Substitutions in a minibinder against a bacterial DUF2958 domain-containing protein

The starting design is a 92-residue minibinder that lays two helices and their connecting loop against a bacterial DUF2958 domain-containing protein. Every structure and binding verdict here comes from computation rather than experiment.

Target sequence: MDDLIPISLRDSIPTLYQTEDTKDPLCHIKLFTPDSNWTWYVIELFKEDMDTCYGYVQGLENELGYFSLKELRTVKGFLGLAVERDVLFQPTPLSQIRKKYE

Starting design: RTQKERYLAQLRTALRAAEIGLRRQSKRFAEIIARVMARVLKGLGPGAEADALARETEGLAREVDAVEKPSKDLMRRQMALLKRVIRLVEAQ

This is the structural model for those sequences.
Amino acid sequence: MDDLIPISLRDSIPTLYQTEDTKDPLCHIKLFTPDSNWTWYVIELFKEDMDTCYGYVQGLENELGYFSLKELRTVKGFLGLAVERDVLFQPTPLSQIRKKYE
Amino acid sequence: RTQKERYLAQLRTALRAAEIGLRRQSKRFAEIIARVMARVLKGLGPGAEADALARETEGLAREVDAVEKPSKDLMRRQMALLKRVIRLVEAQ
């Protein structure tokens, strides 16, 4: 199955805006381009569209933002490789993700 | 051109998130979108329209920062500004 967020993990991911008052929310999913330096960490997924995400985006800038899974499926790196899910990634507090790249 | 497509994807998804959370009056959303708009406008380079929108974006960001919860009017103004930024990027 070529799901960026598999069905088995979806119930454990907060819906959009659910962690707004959480100081250090978990990043549940790591998505990345194998042939570039872009990474998307999913913190929230809107359950009614299964598409709109809030999370931490690493690329030109490293910052929190909103992104679309549908759009990510169209993204290719410089060798034409699509976005993939890091299957070894386990839920990790956002603060630990930021610390890793400082 | 690819950068334009990336900006539009990011801005349009932010607009979708605003629509989803319309009634929440989310300070988190307001802070994030102000930052995204500022970055996109800077990335377009010098231009009278981009510079004017950047100043408006900075002004709204200061209003958002000054309150614990943005008013409905502040959120409406921010959504309108986001749509104007999208139109500017589309015109590039």

On the binder's first helix, Thr13 and Ala17 rest against target Tyr66, and Ile20 meets a largely nonpolar patch. On the second, Arg28, Phe29 and Ile32 gather around the same tyrosine, while arginines from both helices pair with target carboxylates. Each mutant is made from, and compared with, the template, meaning the best design so far.

1. Is binding predicted to be tighter, looser or the same with I20L and S26Y? Much looser. In the template, Ile20 touches target Leu16, Phe46 and Thr52, and loop residue Ser26 hydrogen-bonds to target Glu20. The mutant cannot be placed reliably, and either altered branching or added bulk could be responsible.

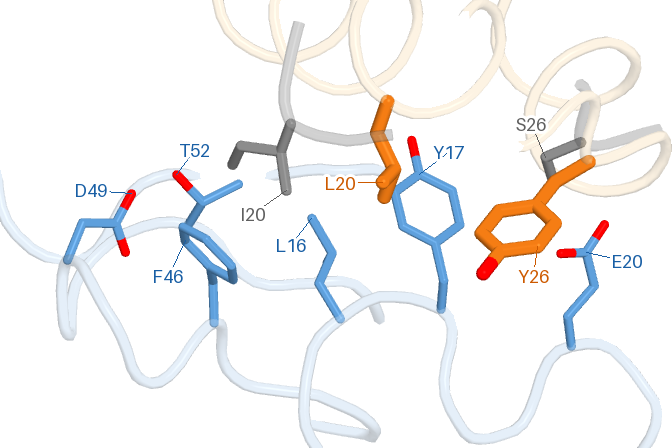
I20L and S26Y on the template's pose, with old side chains gray, new ones orange, and target residues, including Leu16, Glu20 and Phe46, blue. Here and below, any dashes link polar atoms that lie close in one sampled model; the discussion ignores those that don't recur across predictions.

2. Would the F29W mutant be expected to lose grip on the target? Yes, severely. Binder Phe29 lies against target Tyr66, and tryptophan leaves no dependable binding position. Its larger double ring may not fit here.

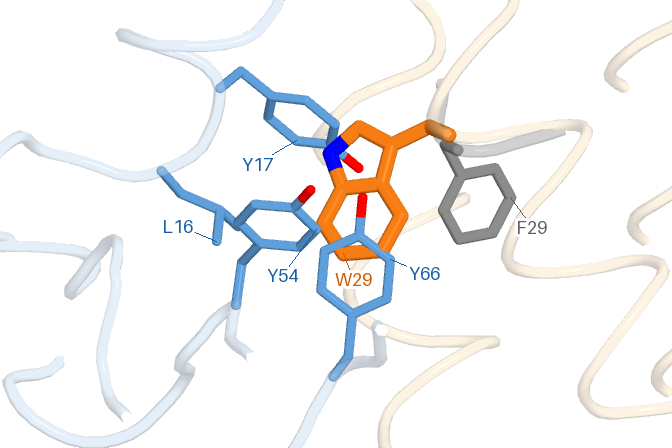
F29W overlaid on the template's pose near target Tyr17 and Tyr66.

3. Would Q3W with R39H raise or lower predicted binding? Lower it greatly. Binder Gln3, on the first helix, has no lasting target contact, whereas Arg39, on the second, forms a salt bridge with target Glu63. The mutant's placement is uncertain. Mostly uncharged histidine is a plausible cause, though the tryptophan may contribute.

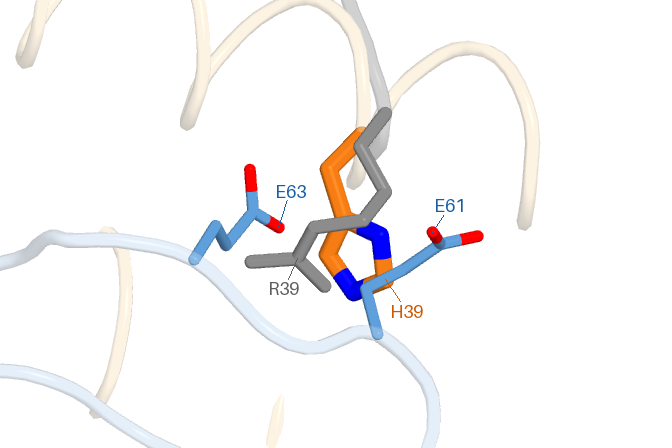
R39H overlaid on the template's pose near target Glu61 and Glu63.

4. What would R28L be expected to do to binding strength? Weaken it sharply. Binder Arg28 forms a salt bridge with target Glu44, hydrogen-bonds to target Tyr66 and lies against target Tyr17, Glu20 and Tyr54. Leucine lacks its reach, charge and side-chain donors, which may explain why no convincing complex emerges.

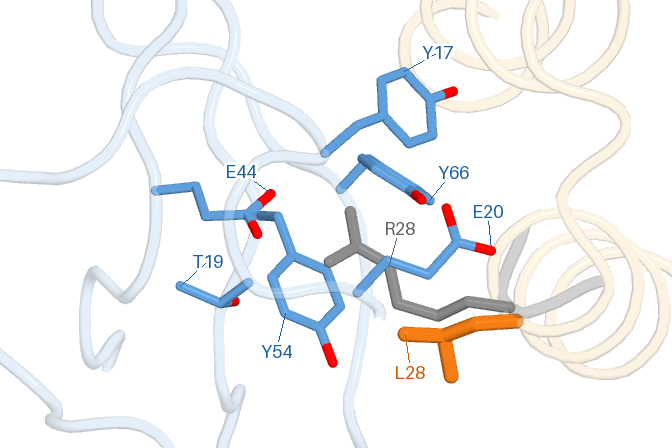
R28L overlaid on the template's pose among target Tyr17, Glu44, Tyr54 and Tyr66.

5. What is the computed verdict on I32E: tighter, looser or the same? Far looser. Binder Ile32 covers target Tyr54, Leu64 and Tyr66, but glutamate keeps only the last, and binder Arg28 loses a backbone hydrogen bond with target Glu20. Negative charge probably suits neither this nonpolar patch nor its acidic surroundings.

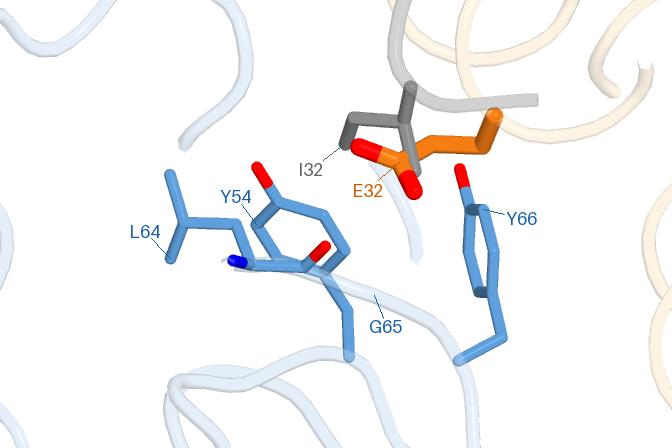
I32E beside target Tyr54, Leu64 and Tyr66.

6. Would S26A with K27R loosen the modelled grip? Yes, greatly. Both binder positions hydrogen-bond to target Glu20, Lys27 through a backbone interaction, and the mutant has no trustworthy pose. Removing the serine hydroxyl may matter, but its effect cannot be separated from that of K27R.

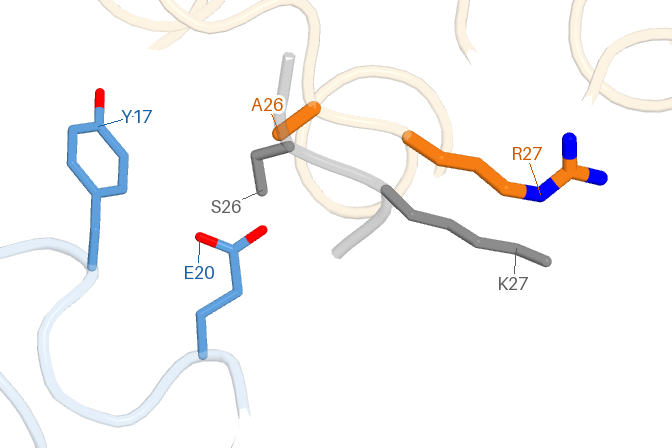
S26A and K27R beside target Tyr17 and Glu20.

7. Relative to the template, should R28Y with R35K raise or lower predicted binding? Lower it steeply. Binder Arg35, on the second helix, only grazes target Glu63 and Leu64, while Arg28 pairs with target Glu44 as tyrosine cannot. No reliable complex results. The earlier R28L mutant points toward position 28, without clearing R35K.

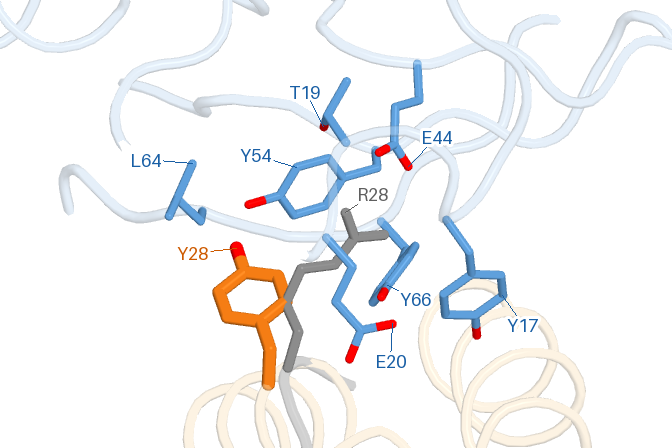
R28Y overlaid on the template's pose among target Glu20, Glu44, Tyr54 and Tyr66.

8. What, if anything, do I20T and S26D do to computed binding? They weaken it greatly, leaving the pose unresolved. Threonine offers less nonpolar surface than isoleucine to target Leu16 and Phe46, and aspartate may repel target Glu20, the serine's former partner. Either could be costly.

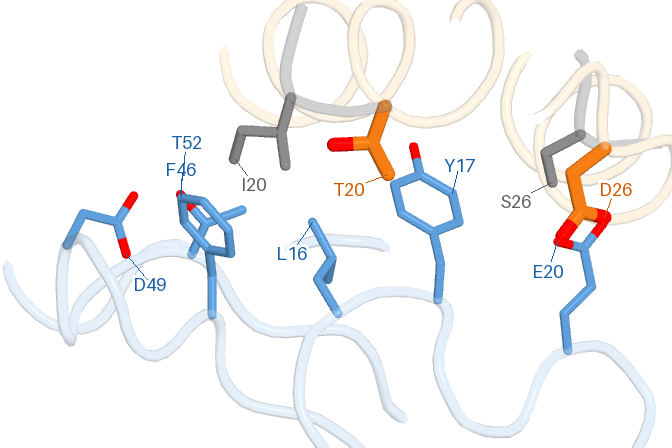
I20T and S26D overlaid on the template's pose near target Leu16, Glu20 and Phe46.

9. Do R35K and R39P give tighter, looser or unchanged predicted binding? Much looser, with no settled placement. Proline cannot keep binder Arg39's salt bridge to target Glu63 and may distort the second helix. The lysine's share is again unknown.

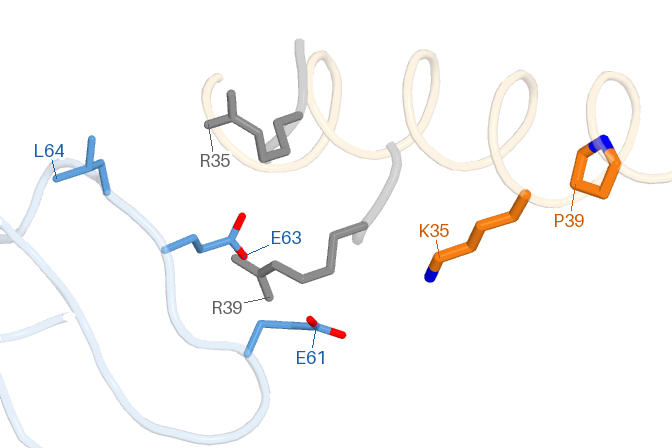
R39P and R35K overlaid on the template's pose near target Glu61, Glu63 and Leu64.

10. Would the R16K mutant lose grip in the model? Yes, its grip loosens. Binder Arg16, on the first helix, pairs with target Asp49, whereas lysine turns to target Asp51. New contacts elsewhere, including binder Arg6 with target Trp38, do not compensate, suggesting that arginine's geometry matters as well as its charge.

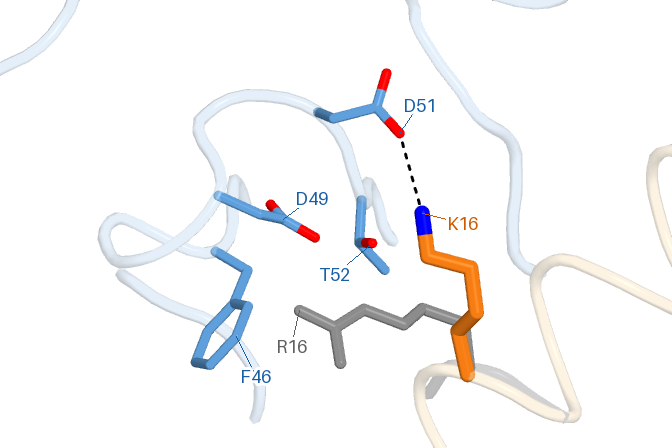
R16K beside target Asp49 and Asp51.

11. Would F29M be expected to raise or lower binding? Raise it. Methionine keeps phenylalanine's contact with target Tyr66 and adds target Tyr17, while binder Arg35 gains a salt bridge to target Glu63. A slimmer, flexible side chain may settle more easily by these rings. F29M joins the template.

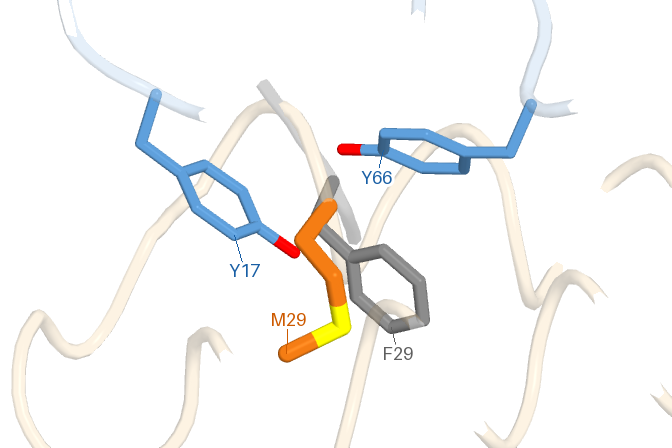
F29M beside target Tyr17 and Tyr66.

12. What is R39S predicted to do to binding strength? Weaken it severely. In this template, Arg39 bridges to both target Glu61 and Glu63. Short, neutral serine can replace neither bridge, a likely reason the mutant finds no clear pose.

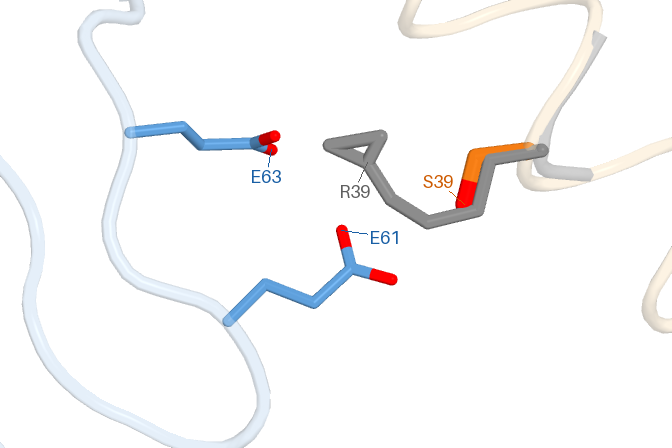
R39S overlaid on the template's pose near target Glu61 and Glu63.

13. Is modelled binding tighter, looser or the same with I32Y? Tighter. Tyrosine keeps isoleucine's contacts with target Gly65 and Tyr66 but gives up target Tyr54. The contacts alone do not explain the gain, though a flat ring may lie well against this strand. I32Y is carried forward.

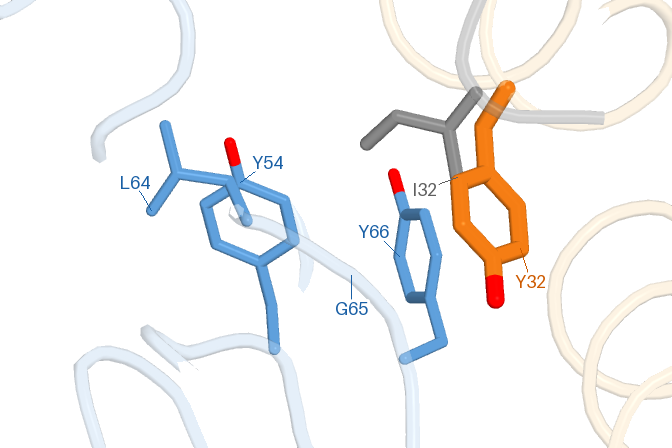
I32Y beside target Tyr54, Gly65 and Tyr66.

14. Would T13V cost the binder any predicted grip? No, it stays about the same. Valine, like threonine, touches target Tyr66 and Phe67, and it adds target Ser68. Their similar shapes suggest that the hydroxyl is dispensable. The template keeps Thr13.

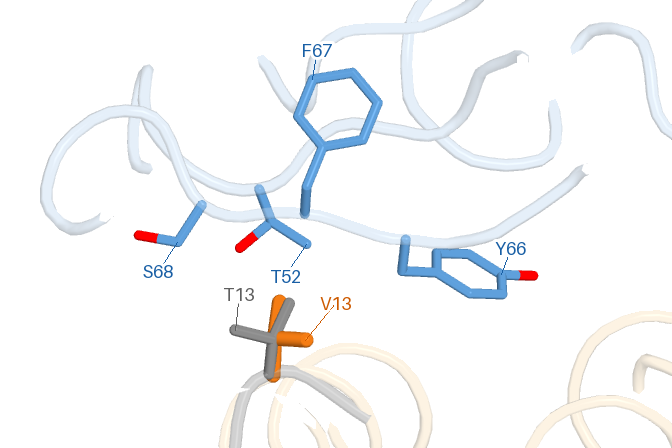
T13V beside target Tyr66, Phe67 and Ser68.

15. Do A9M and Y32V together raise or lower computed binding? Lower it greatly. On the first helix, methionine adds target Leu72 to alanine's contact with target Glu71. Valine trades target Gly65 for Tyr54, and binder Arg1 loses its links to target Glu71 and Thr74. Either the added bulk or the missing ring could be responsible.

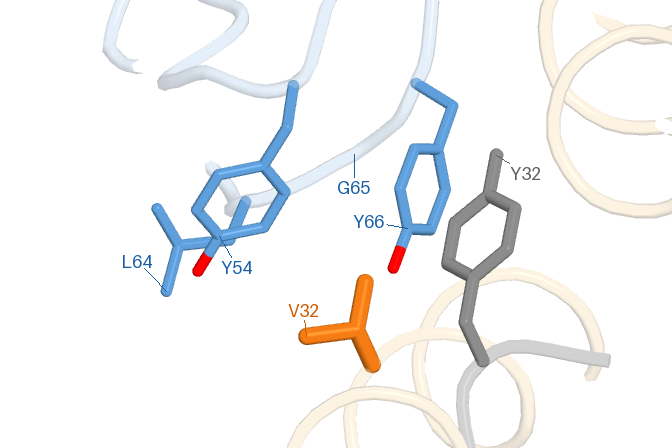
Y32V beside target Tyr54, Gly65 and Tyr66.

16. What effect on binding is expected from T13Q with K27H? They weaken it. Glutamine retains threonine's contacts with target Tyr66 and Phe67, but histidine only brushes target Glu20, without Lys27's backbone hydrogen bond. Binder Ala9 and Ile20 also lose touch with target Glu71 and Tyr17, respectively, so the pair may unsettle the first helix.

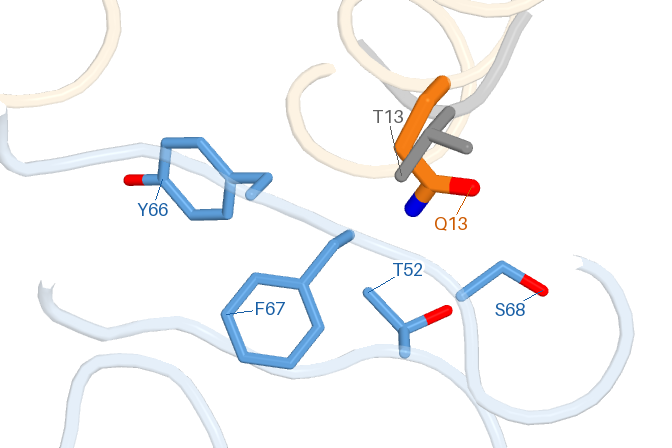
T13Q beside target Tyr66, Phe67 and Ser68.

17. What is the prediction for R16H with R28M: tighter, looser or the same? Far looser. The salt bridges to target Asp49 and Glu44 disappear and the binder adopts a different pose, with its His16 against target Trp38, Trp40 and Val57 and its Met28 lacking a steady partner. Together, the arginines probably help set the orientation.

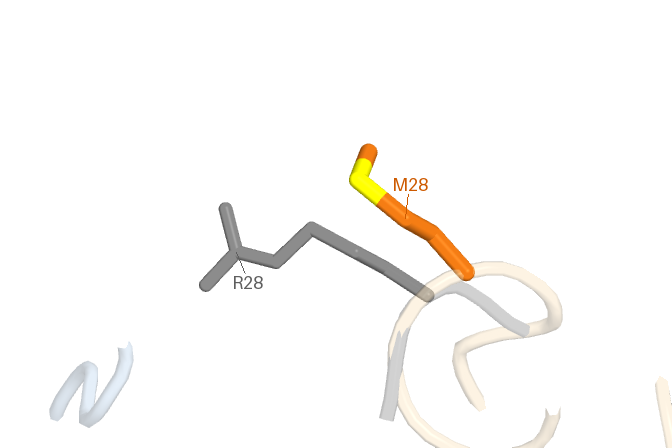
R28M with the template laid onto the mutant's pose, where no target residue is near enough to draw.

18. Would a mutant carrying M29A and I33M lose grip? No, its predicted grip tightens. Binder Ala29 keeps target Tyr17 but releases target Tyr66, and second-helix position 33 has no stable target contact before or after. Binder Arg24 and Lys27 also lose hydrogen bonds, so the contacts do not explain the gain. Both substitutions enter the template, with neither credited alone.

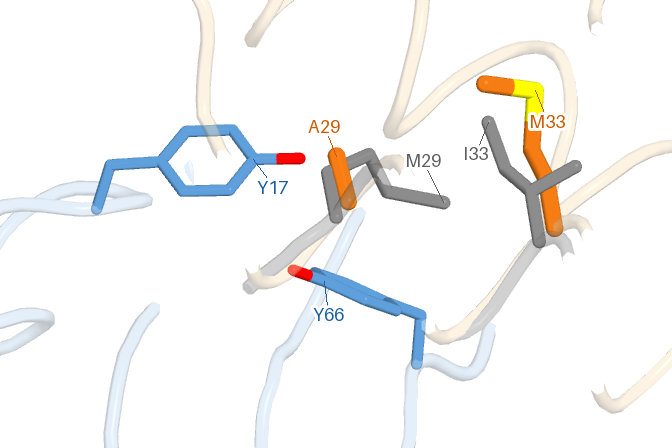
M29A and I33M with target Tyr17 and Tyr66.

19. Relative to this template, would R28G raise or lower expected binding? Lower it. Glycine only skims target Glu20 and Tyr66, giving up arginine's packing and its salt bridge to target Glu44. Binder Tyr32 gains a hydrogen bond to the backbone of target Tyr66, apparently too little to compensate.

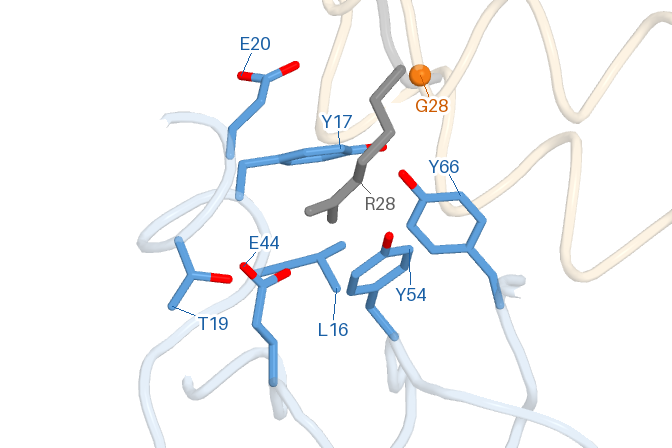
R28G among target Tyr17, Glu20, Glu44, Tyr54 and Tyr66.

The best design overall is mutant 18. It differs from the start by F29A, I32Y and I33M, and is predicted to bind far better, with a confidently modelled interface.

Final design: RTQKERYLAQLRTALRAAEIGLRRQSKRAAEYMARVMARVLKGLGPGAEADALARETEGLAREVDAVEKPSKDLMRRQMALLKRVIRLVEAQ

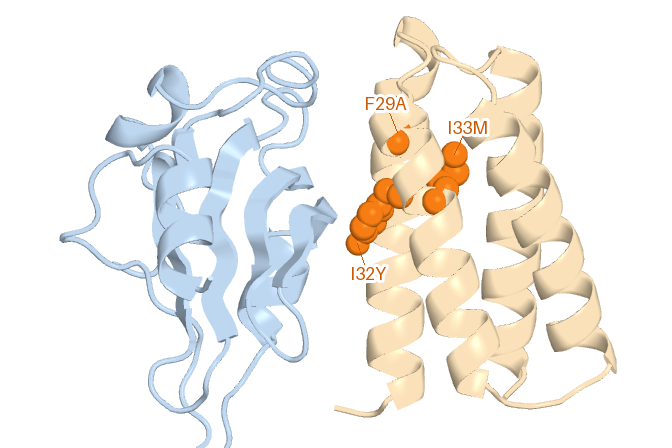
The final complex, with the target pale blue, the binder pale orange and side chains that differ from the start as orange spheres.

Against this target, the predictions favor arginines that reach the acidic residues around a tyrosine-rich surface. Binder Arg28 pairs with target Glu44 while lying among the tyrosines, Arg39 with target Glu61 and Glu63, and Arg16 with target Asp49, where even lysine falls short. They also favor keeping nonpolar Ile20 and the small hydrogen-bond donor Ser26 in the binder, although these are changed only in double mutants.

Near target Tyr17 and Tyr66, the predicted preferences are threonine or valine at binder position 13, tyrosine at 32, and either methionine at 29 or, better, alanine there together with Met33. The predictions argue against replacing the three anchoring arginines, putting tryptophan at binder position 29, or bringing negative charge to position 32.